# Shaping a minibinder to the surface of a Bacteroidota cupin

This site on a cupin domain-containing protein from Bacteroidota poses a problem of mixed chemistry. Aromatic rings, a short helix and a proline-rich loop offer nonpolar surface, yet charged side chains lie among them. A binder must cover the one while accommodating the other, and here an 80-residue minibinder approaches the task with a β-sheet and its loops. All structures and binding outcomes below come from a predictive model, and none has been measured experimentally.

Target sequence: MNRDQAVTPKNYLKAIRLINIEGDKCAFEIGKVPIRQHINANYFFAQTDVSSLERIPHPAPRRQYVITLKGKLRFTVSNGETFIIEPGIILIANDIAGEGHTWEVVDGDEWERIYIPLEDSVEDYFIADY

Starting design: GPRSVTIRLTSRRGMRYTVEAYRMPRGVLYVVVIESDGRVDAKFVAVEDLAEALREFAPALTEDEVRALARRIMRELYGA

Here is the predicted structure of the unmutated complex.
Amino acid sequence: MNRDQAVTPKNYLKAIRLINIEGDKCAFEIGKVPIRQHINANYFFAQTDVSSLERIPHPAPRRQYVITLKGKLRFTVSNGETFIIEPGIILIANDIAGEGHTWEVVDGDEWERIYIPLEDSVEDYFIADY
Amino acid sequence: GPRSVTIRLTSRRGMRYTVEAYRMPRGVLYVVVIESDGRVDAKFVAVEDLAEALREFAPALTEDEVRALARRIMRELYGA
């Protein structure tokens, strides 16, 4: 590293992770995932379905990344707190038990997204903000 | 019981499927069907609609194969 003020490239992408906490509750963490990290995935797939069954609180069916390509979503966790998912924010679904979360599409009825399921042995490399 | 089940099978017509089913609250399943050509279908379905979903996502299965697969999934997840 030279001693000049080097411009450091962006090393992280913004992410929000759904998690389980004490008492079967769902919560979330705001943070990031590193660029240039190798992550094994067996497959990924696109989905556009926004069926009514997803409006009832459900935990994530499995650990996965969810990459939003189009749409704006409000997610709600057990204590009523919310966060927004939109293009540019990686959602990590890790609340695989308990009460789960709900979501709704803000200002419309579309959500175009990619699911990347994580095998049990694969880390998500999420780093929580302070 | 187990939270999920993965079943790999070859239909009588020769199509290979991997079927994953995840037990969700309130009588719901998350069902993923992967065909050998890489097509993936995934949907939350009510347990009573499992056979219909399998019929839609795995069209190479015969009706008997659909019913047997649905029964096996329900047995694995719910012990029935």

At the outset, binder Y22, M24, P25 and Y30 lie against the target's H58–R62 loop. Binder F44 meets the target's helix at L53 and E54, while binder I34, V40 and A42 cover target Y43 and F45. Each substitution is made in the binder and compared with the best design so far.

## F44->K

The F44->K mutant is a far poorer predicted binder than the starting design. The phenylalanine, on the binder's fourth strand, rests against target L53, E54 and P61. With lysine, the model cannot place the binder with confidence. A flexible, charged chain probably cannot replace the ring's broad nonpolar face, even with an acidic residue nearby.

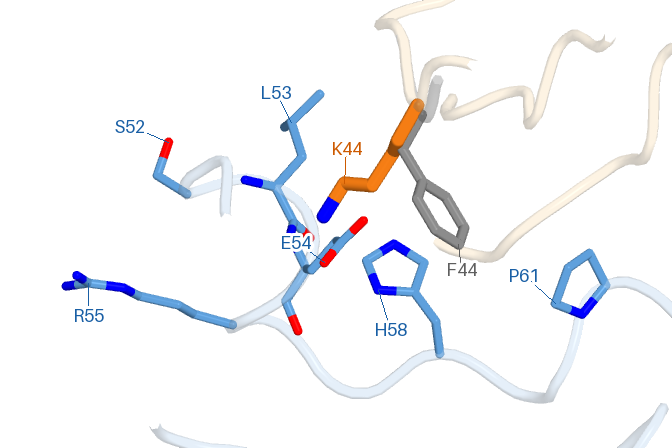
F44->K laid onto the earlier design's pose near target L53, E54 and P61, with the old side chain gray, the new one orange and target residues blue. These views use one predicted model apiece and draw its polar contacts as dashes; some don't hold up in repeat predictions, and the text doesn't count them.

## F44->L

F44->L is computed to be unfavorable. Leucine still touches target L53 and E54 and meets H58 in place of P61, while binder R26 loses its hydrogen bond to the backbone of target P57. Hydrophobic character alone seems insufficient, perhaps because leucine is smaller and less flat than phenylalanine.

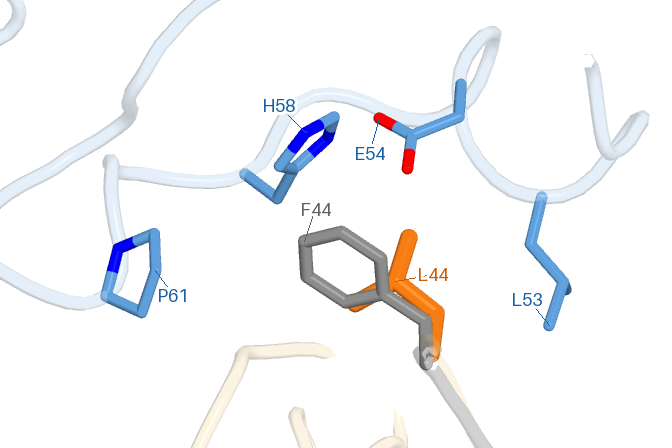
F44->L beside target L53, E54, H58 and P61.

## Y22->Q

By the score, Y22->Q is greatly inferior. This second-strand tyrosine lies against target P61 and R62 and hydrogen-bonds to the arginine. Glutamine touches P61 and bonds to its backbone, but leaves R62, and binder R3 loses its own bond to that backbone. The new polar contact apparently cannot repay the loss of a ring spanning both target residues.

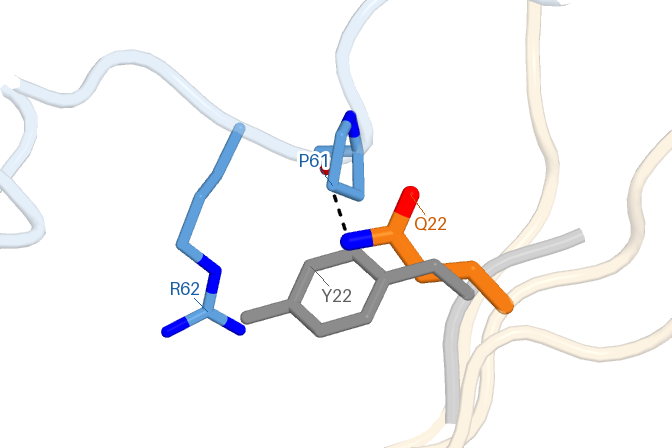
Y22->Q with target P61 and R62.

## Y30->E

Y30->E yields a better predicted binder and becomes the best design so far. On the third strand, glutamate preserves the tyrosine's contact with target P61 and adds a salt bridge to target R62, which gives up its bonds to binder E20 and Y22. Elsewhere, binder R26 pairs with target E99, and binder V32 and V40 reach target Y43. Glutamate plausibly suits the spot because its methylene groups can meet the proline while its carboxylate meets the arginine, though the wider rearrangement may contribute.

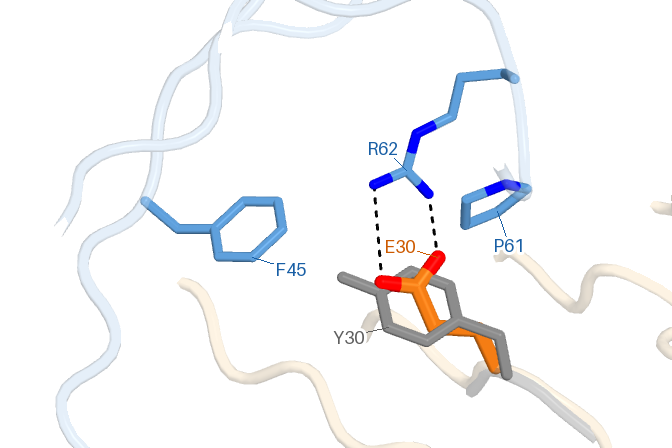
Y30->E among target F45, P61 and R62.

## R26->K

With E30 now in place, R26->K is about equal by the score and is not adopted. The loop arginine bonds to the backbone of target P57 and forms a salt bridge with target E99. Lysine holds no lasting contact, although binder P25 gains one with target H58. The arginine's links thus appear dispensable, possibly because water competes well for such polar groups.

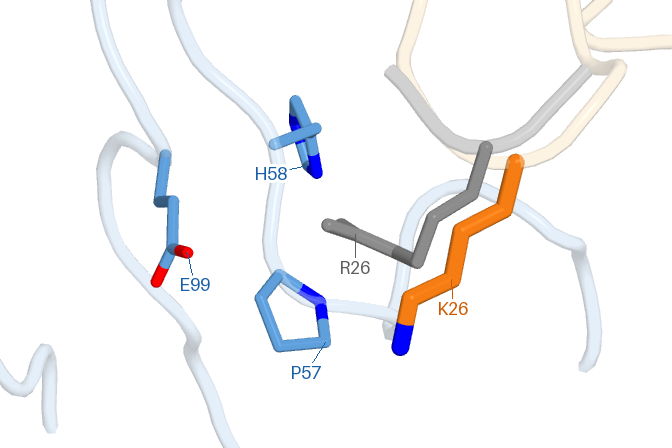
R26->K near target P57, H58 and E99.

## Y22->R

The substitution Y22->R is computed to be strongly unfavorable. The tyrosine's contacts with target P61 and R62 give way to a complex whose arrangement is uncertain. Removing the ring and bringing a positive charge near target R62 may both do harm.

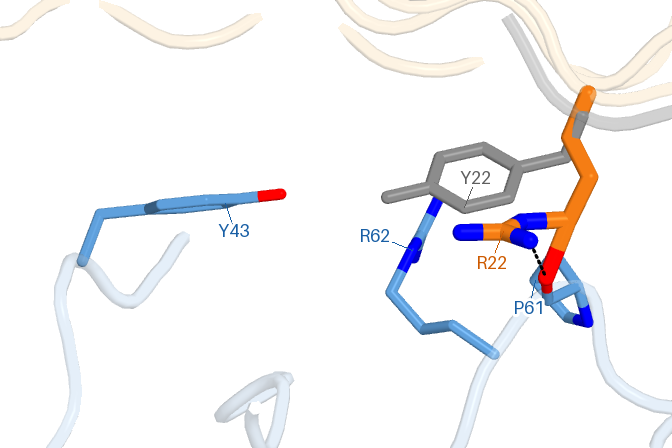
Y22->R in the vicinity of target Y43, P61 and R62.

## I34->H

The I34->H mutant is inferior by the score. Like isoleucine, histidine at this third-strand position touches target Y43. However, binder E20 and V32 no longer lie against that ring, and the bridge from binder R26 to target E99 disappears. The more polar imidazole may disturb the group of side chains surrounding the target tyrosine.

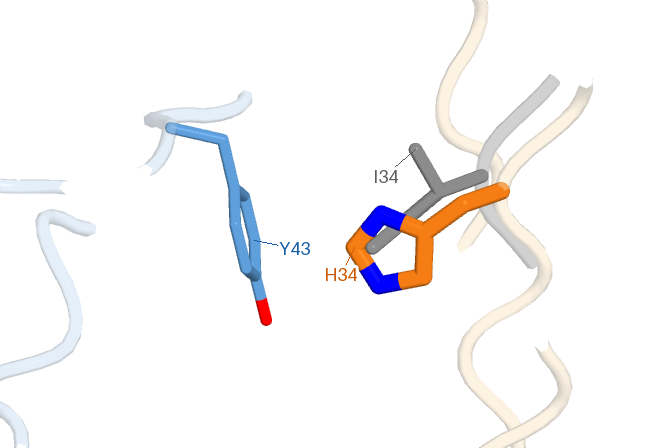
I34->H next to target Y43.

## Y22->I

A poorer predicted binder results from Y22->I. Isoleucine retains the contact with target P61 but not with R62, and binder E20 loses both its hydrogen bond and its packing with target Y43. A branched hydrocarbon seems to do part of the tyrosine's work, covering the proline without extending to the arginine.

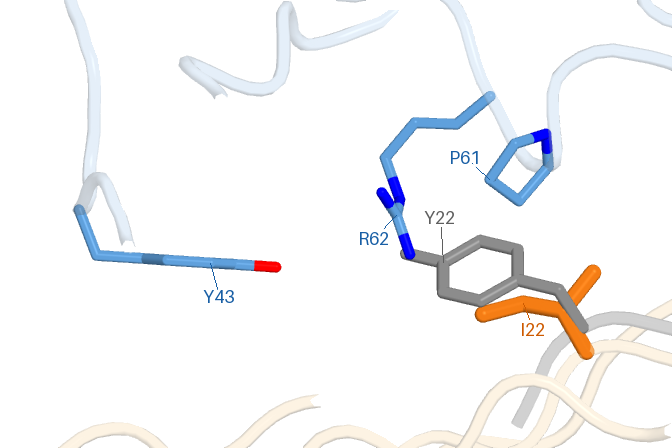
Y22->I with target Y43, P61 and R62.

## V32->M

V32->M is unfavorable in the computation. The third-strand valine touches target Y43, whereas the longer methionine reaches F45 as well, and binder Y22 regains its hydrogen bond to target R62. Against this, binder E20 loses its hold on target Y43. The added reach may come at the expense of a neighbor's fit.

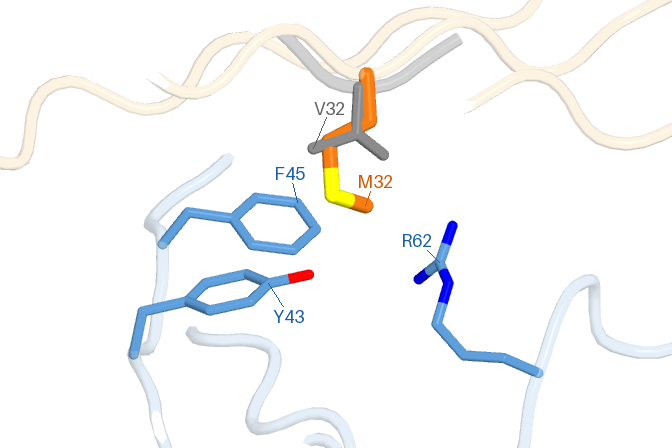
V32->M among target Y43, F45 and R62.

## F44->N

F44->N makes a much poorer predicted binder. In the best design so far, the ring contacts target L53, E54, H58 and P61. Asparagine trades all this for a hydrogen bond to E54, while binder R26 leaves target E99 and touches target I56. A small amide presumably leaves the nonpolar patch largely uncovered.

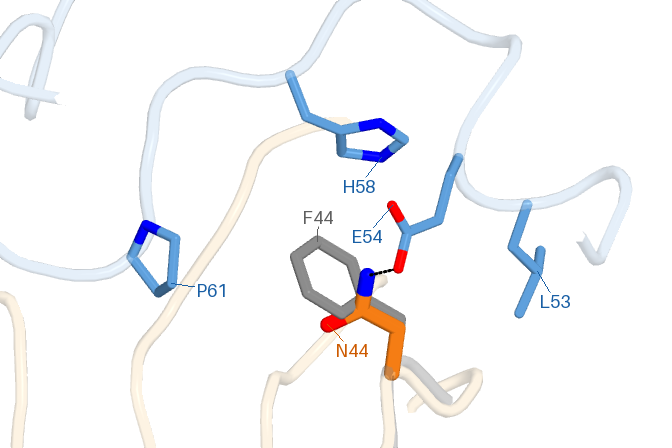
F44->N facing target L53, E54, H58 and P61.

## M24->F

The score rates M24->F far inferior. The second-strand methionine lies along target P59 and P61, and phenylalanine keeps both while adding H58. Yet contacts vanish elsewhere: binder P25 with target P59, binder E20's packing with target Y43, and binder R26's bridge to target E99. A rigid ring may displace the binder where flexible methionine conforms to the loop.

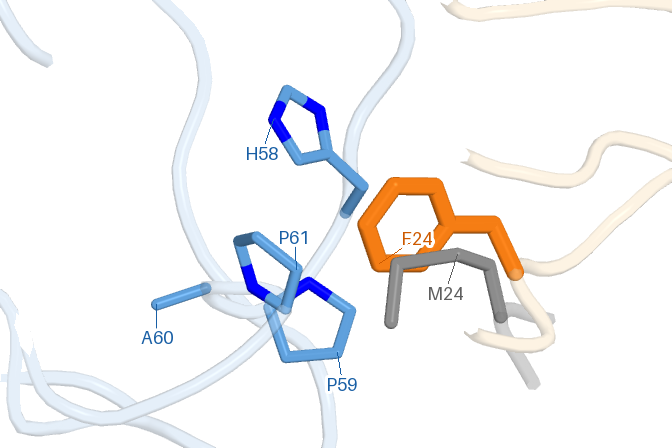
M24->F along target H58, P59, A60 and P61.

## L29->I

L29->I is superior by the score and joins E30 in the best design so far. Neither side chain at this third-strand position has a persistent target contact. Binder P2 now meets target P61 and I96, and binder P25 meets target H58. Meanwhile, binder R3 loses its bond to the backbone of target I96, and binder F44 leaves target P61. Isoleucine's preference for β-strands may subtly adjust the sheet, but the contacts do not establish a cause.

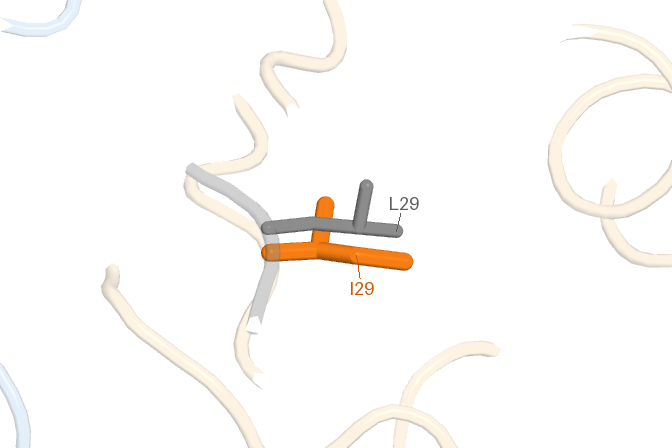
L29->I, with no target residue close enough to be drawn.

## Y22->G

Y22->G is computed to be highly unfavorable. Glycine removes the side chain that covers target P61 and R62, and no reliable binding arrangement emerges. The loss of packing is a likely cause, and glycine may also loosen the strand.

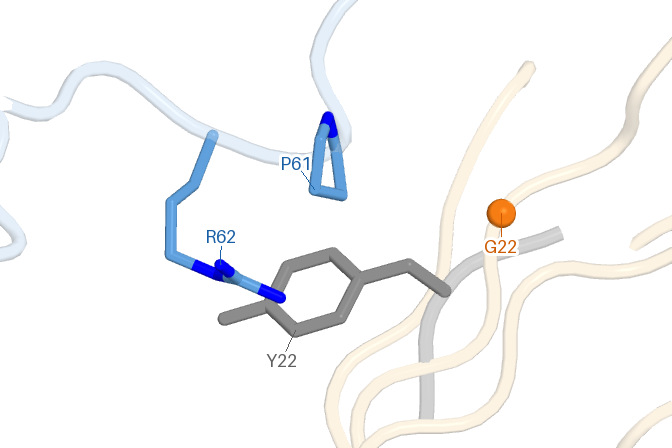
Y22->G opposite target P61 and R62.

## F44->W

The F44->W mutant is a comparable predicted binder, so phenylalanine stays. Tryptophan keeps the contacts with target L53, E54 and H58 and adds P61. In exchange, binder M24 leaves target H58, binder E30 leaves target P61, and binder R26 parts from target E99. The site appears to accept a larger aromatic ring, with no net gain.

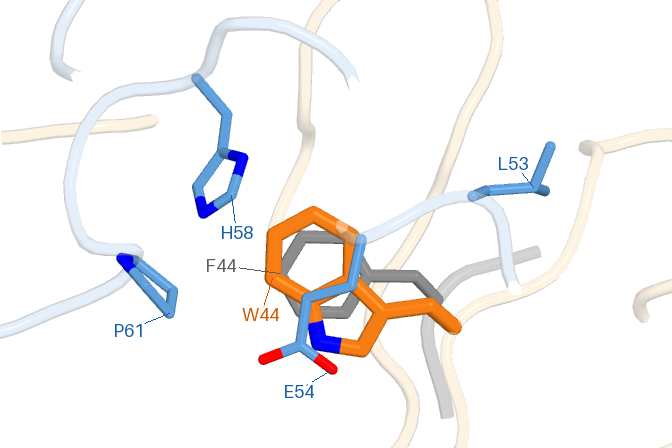
F44->W against target L53, E54, H58 and P61.

## F44->A

By the score, F44->A is markedly inferior. Where phenylalanine covers target L53, E54 and H58, alanine only grazes the first two, and binder R26 again loses target E99. Since alanine introduces neither charge nor polarity, the result suggests that the ring's surface area itself matters.

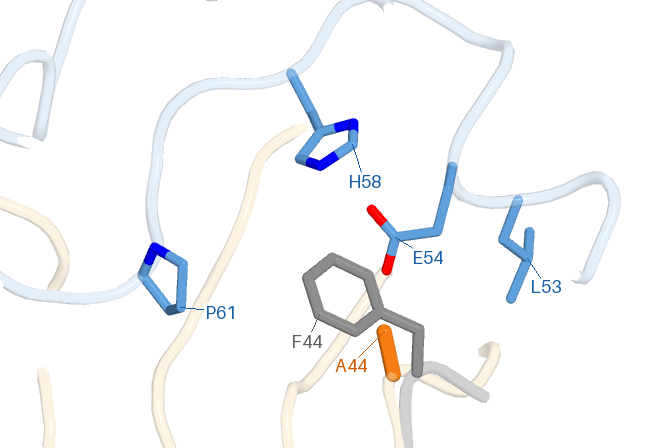
F44->A across from target L53, E54, H58 and P61.

## V40->Y

V40->Y gives a far poorer predicted binder. The fourth-strand valine touches both target Y43 and F45, but tyrosine touches only F45. Binder V32 and I34 also lose target Y43, and binder R26 loses target E99. The bulky ring probably breaks up the close fit of the smaller side chains around the target's aromatic pair.

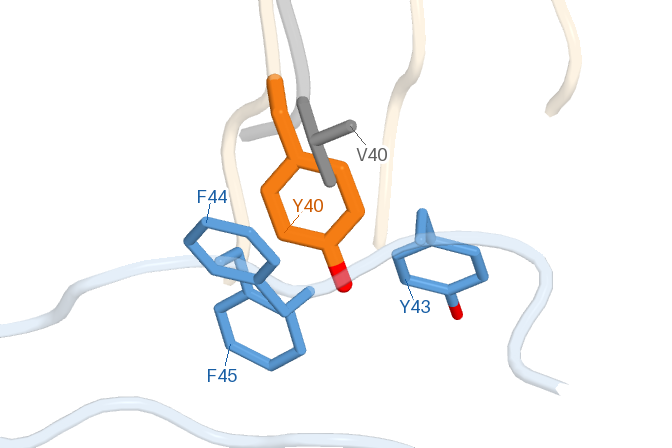
V40->Y beside the target's Y43, F44 and F45.

## E30->Y

E30->Y, which restores the original tyrosine alongside I29, is computed to be unfavorable, and glutamate is kept. Tyrosine still meets target P61 but cannot form the salt bridge to R62, which returns to bonding with binder E20 and Y22. Binder F44 regains target P61, while binder M24 and P25 lose target H58 and binder R26 loses target E99. Glutamate is thus preferred with either residue at position 29, consistent with its being a well-placed partner for the target arginine.

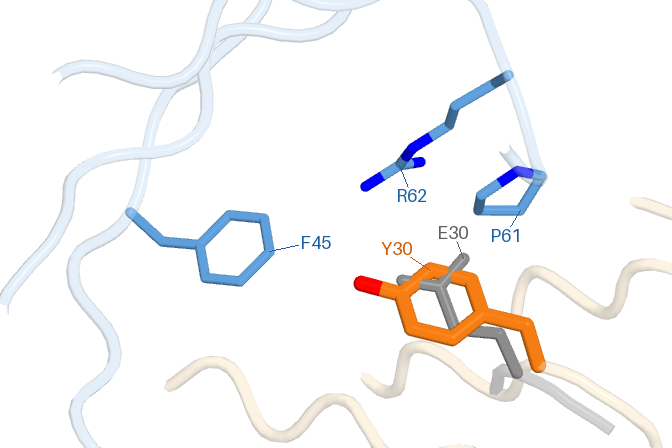
E30->Y near target F45, P61 and R62.

## The resulting design

The best design overall carries Y30->E and L29->I. It is a far better predicted binder than the starting design, and its interface is modelled with confidence.

Final sequence: GPRSVTIRLTSRRGMRYTVEAYRMPRGVIEVVVIESDGRVDAKFVAVEDLAEALREFAPALTEDEVRALARRIMRELYGA

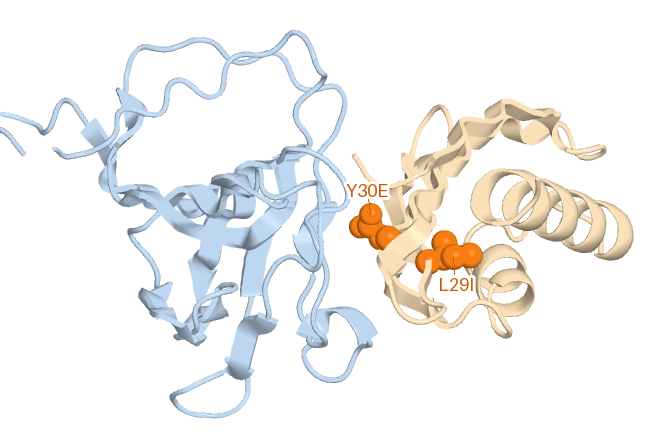
The whole final complex, with the target pale blue, the binder pale orange and the side chains changed by Y30->E and L29->I as orange spheres.

## What this target asks of a binder

The predictions favor aromatic rings at two binder positions. Position 44 covers target L53, E54 and H58 with phenylalanine or tryptophan, and position 22 spans target P61 and R62 with tyrosine. Leucine at 44 and isoleucine at 22 are computed to cost something, and the polar, charged or very small replacements cost much more.

Along the target's proline-rich loop, the model prefers glutamate at binder position 30 to pair with target R62, and flexible methionine over phenylalanine at 24. Around target Y43 and F45, it favors compact, branched hydrocarbons at binder positions 32, 34 and 40. Isoleucine at 29 appears to help indirectly, while position 26 accepts lysine as readily as arginine.

The changes to avoid, by these predictions, are removing either ring, placing a positive charge at binder position 22 or 44, and adding bulk at 24, 32 or 40, where a larger side chain can cost its neighbors their contacts.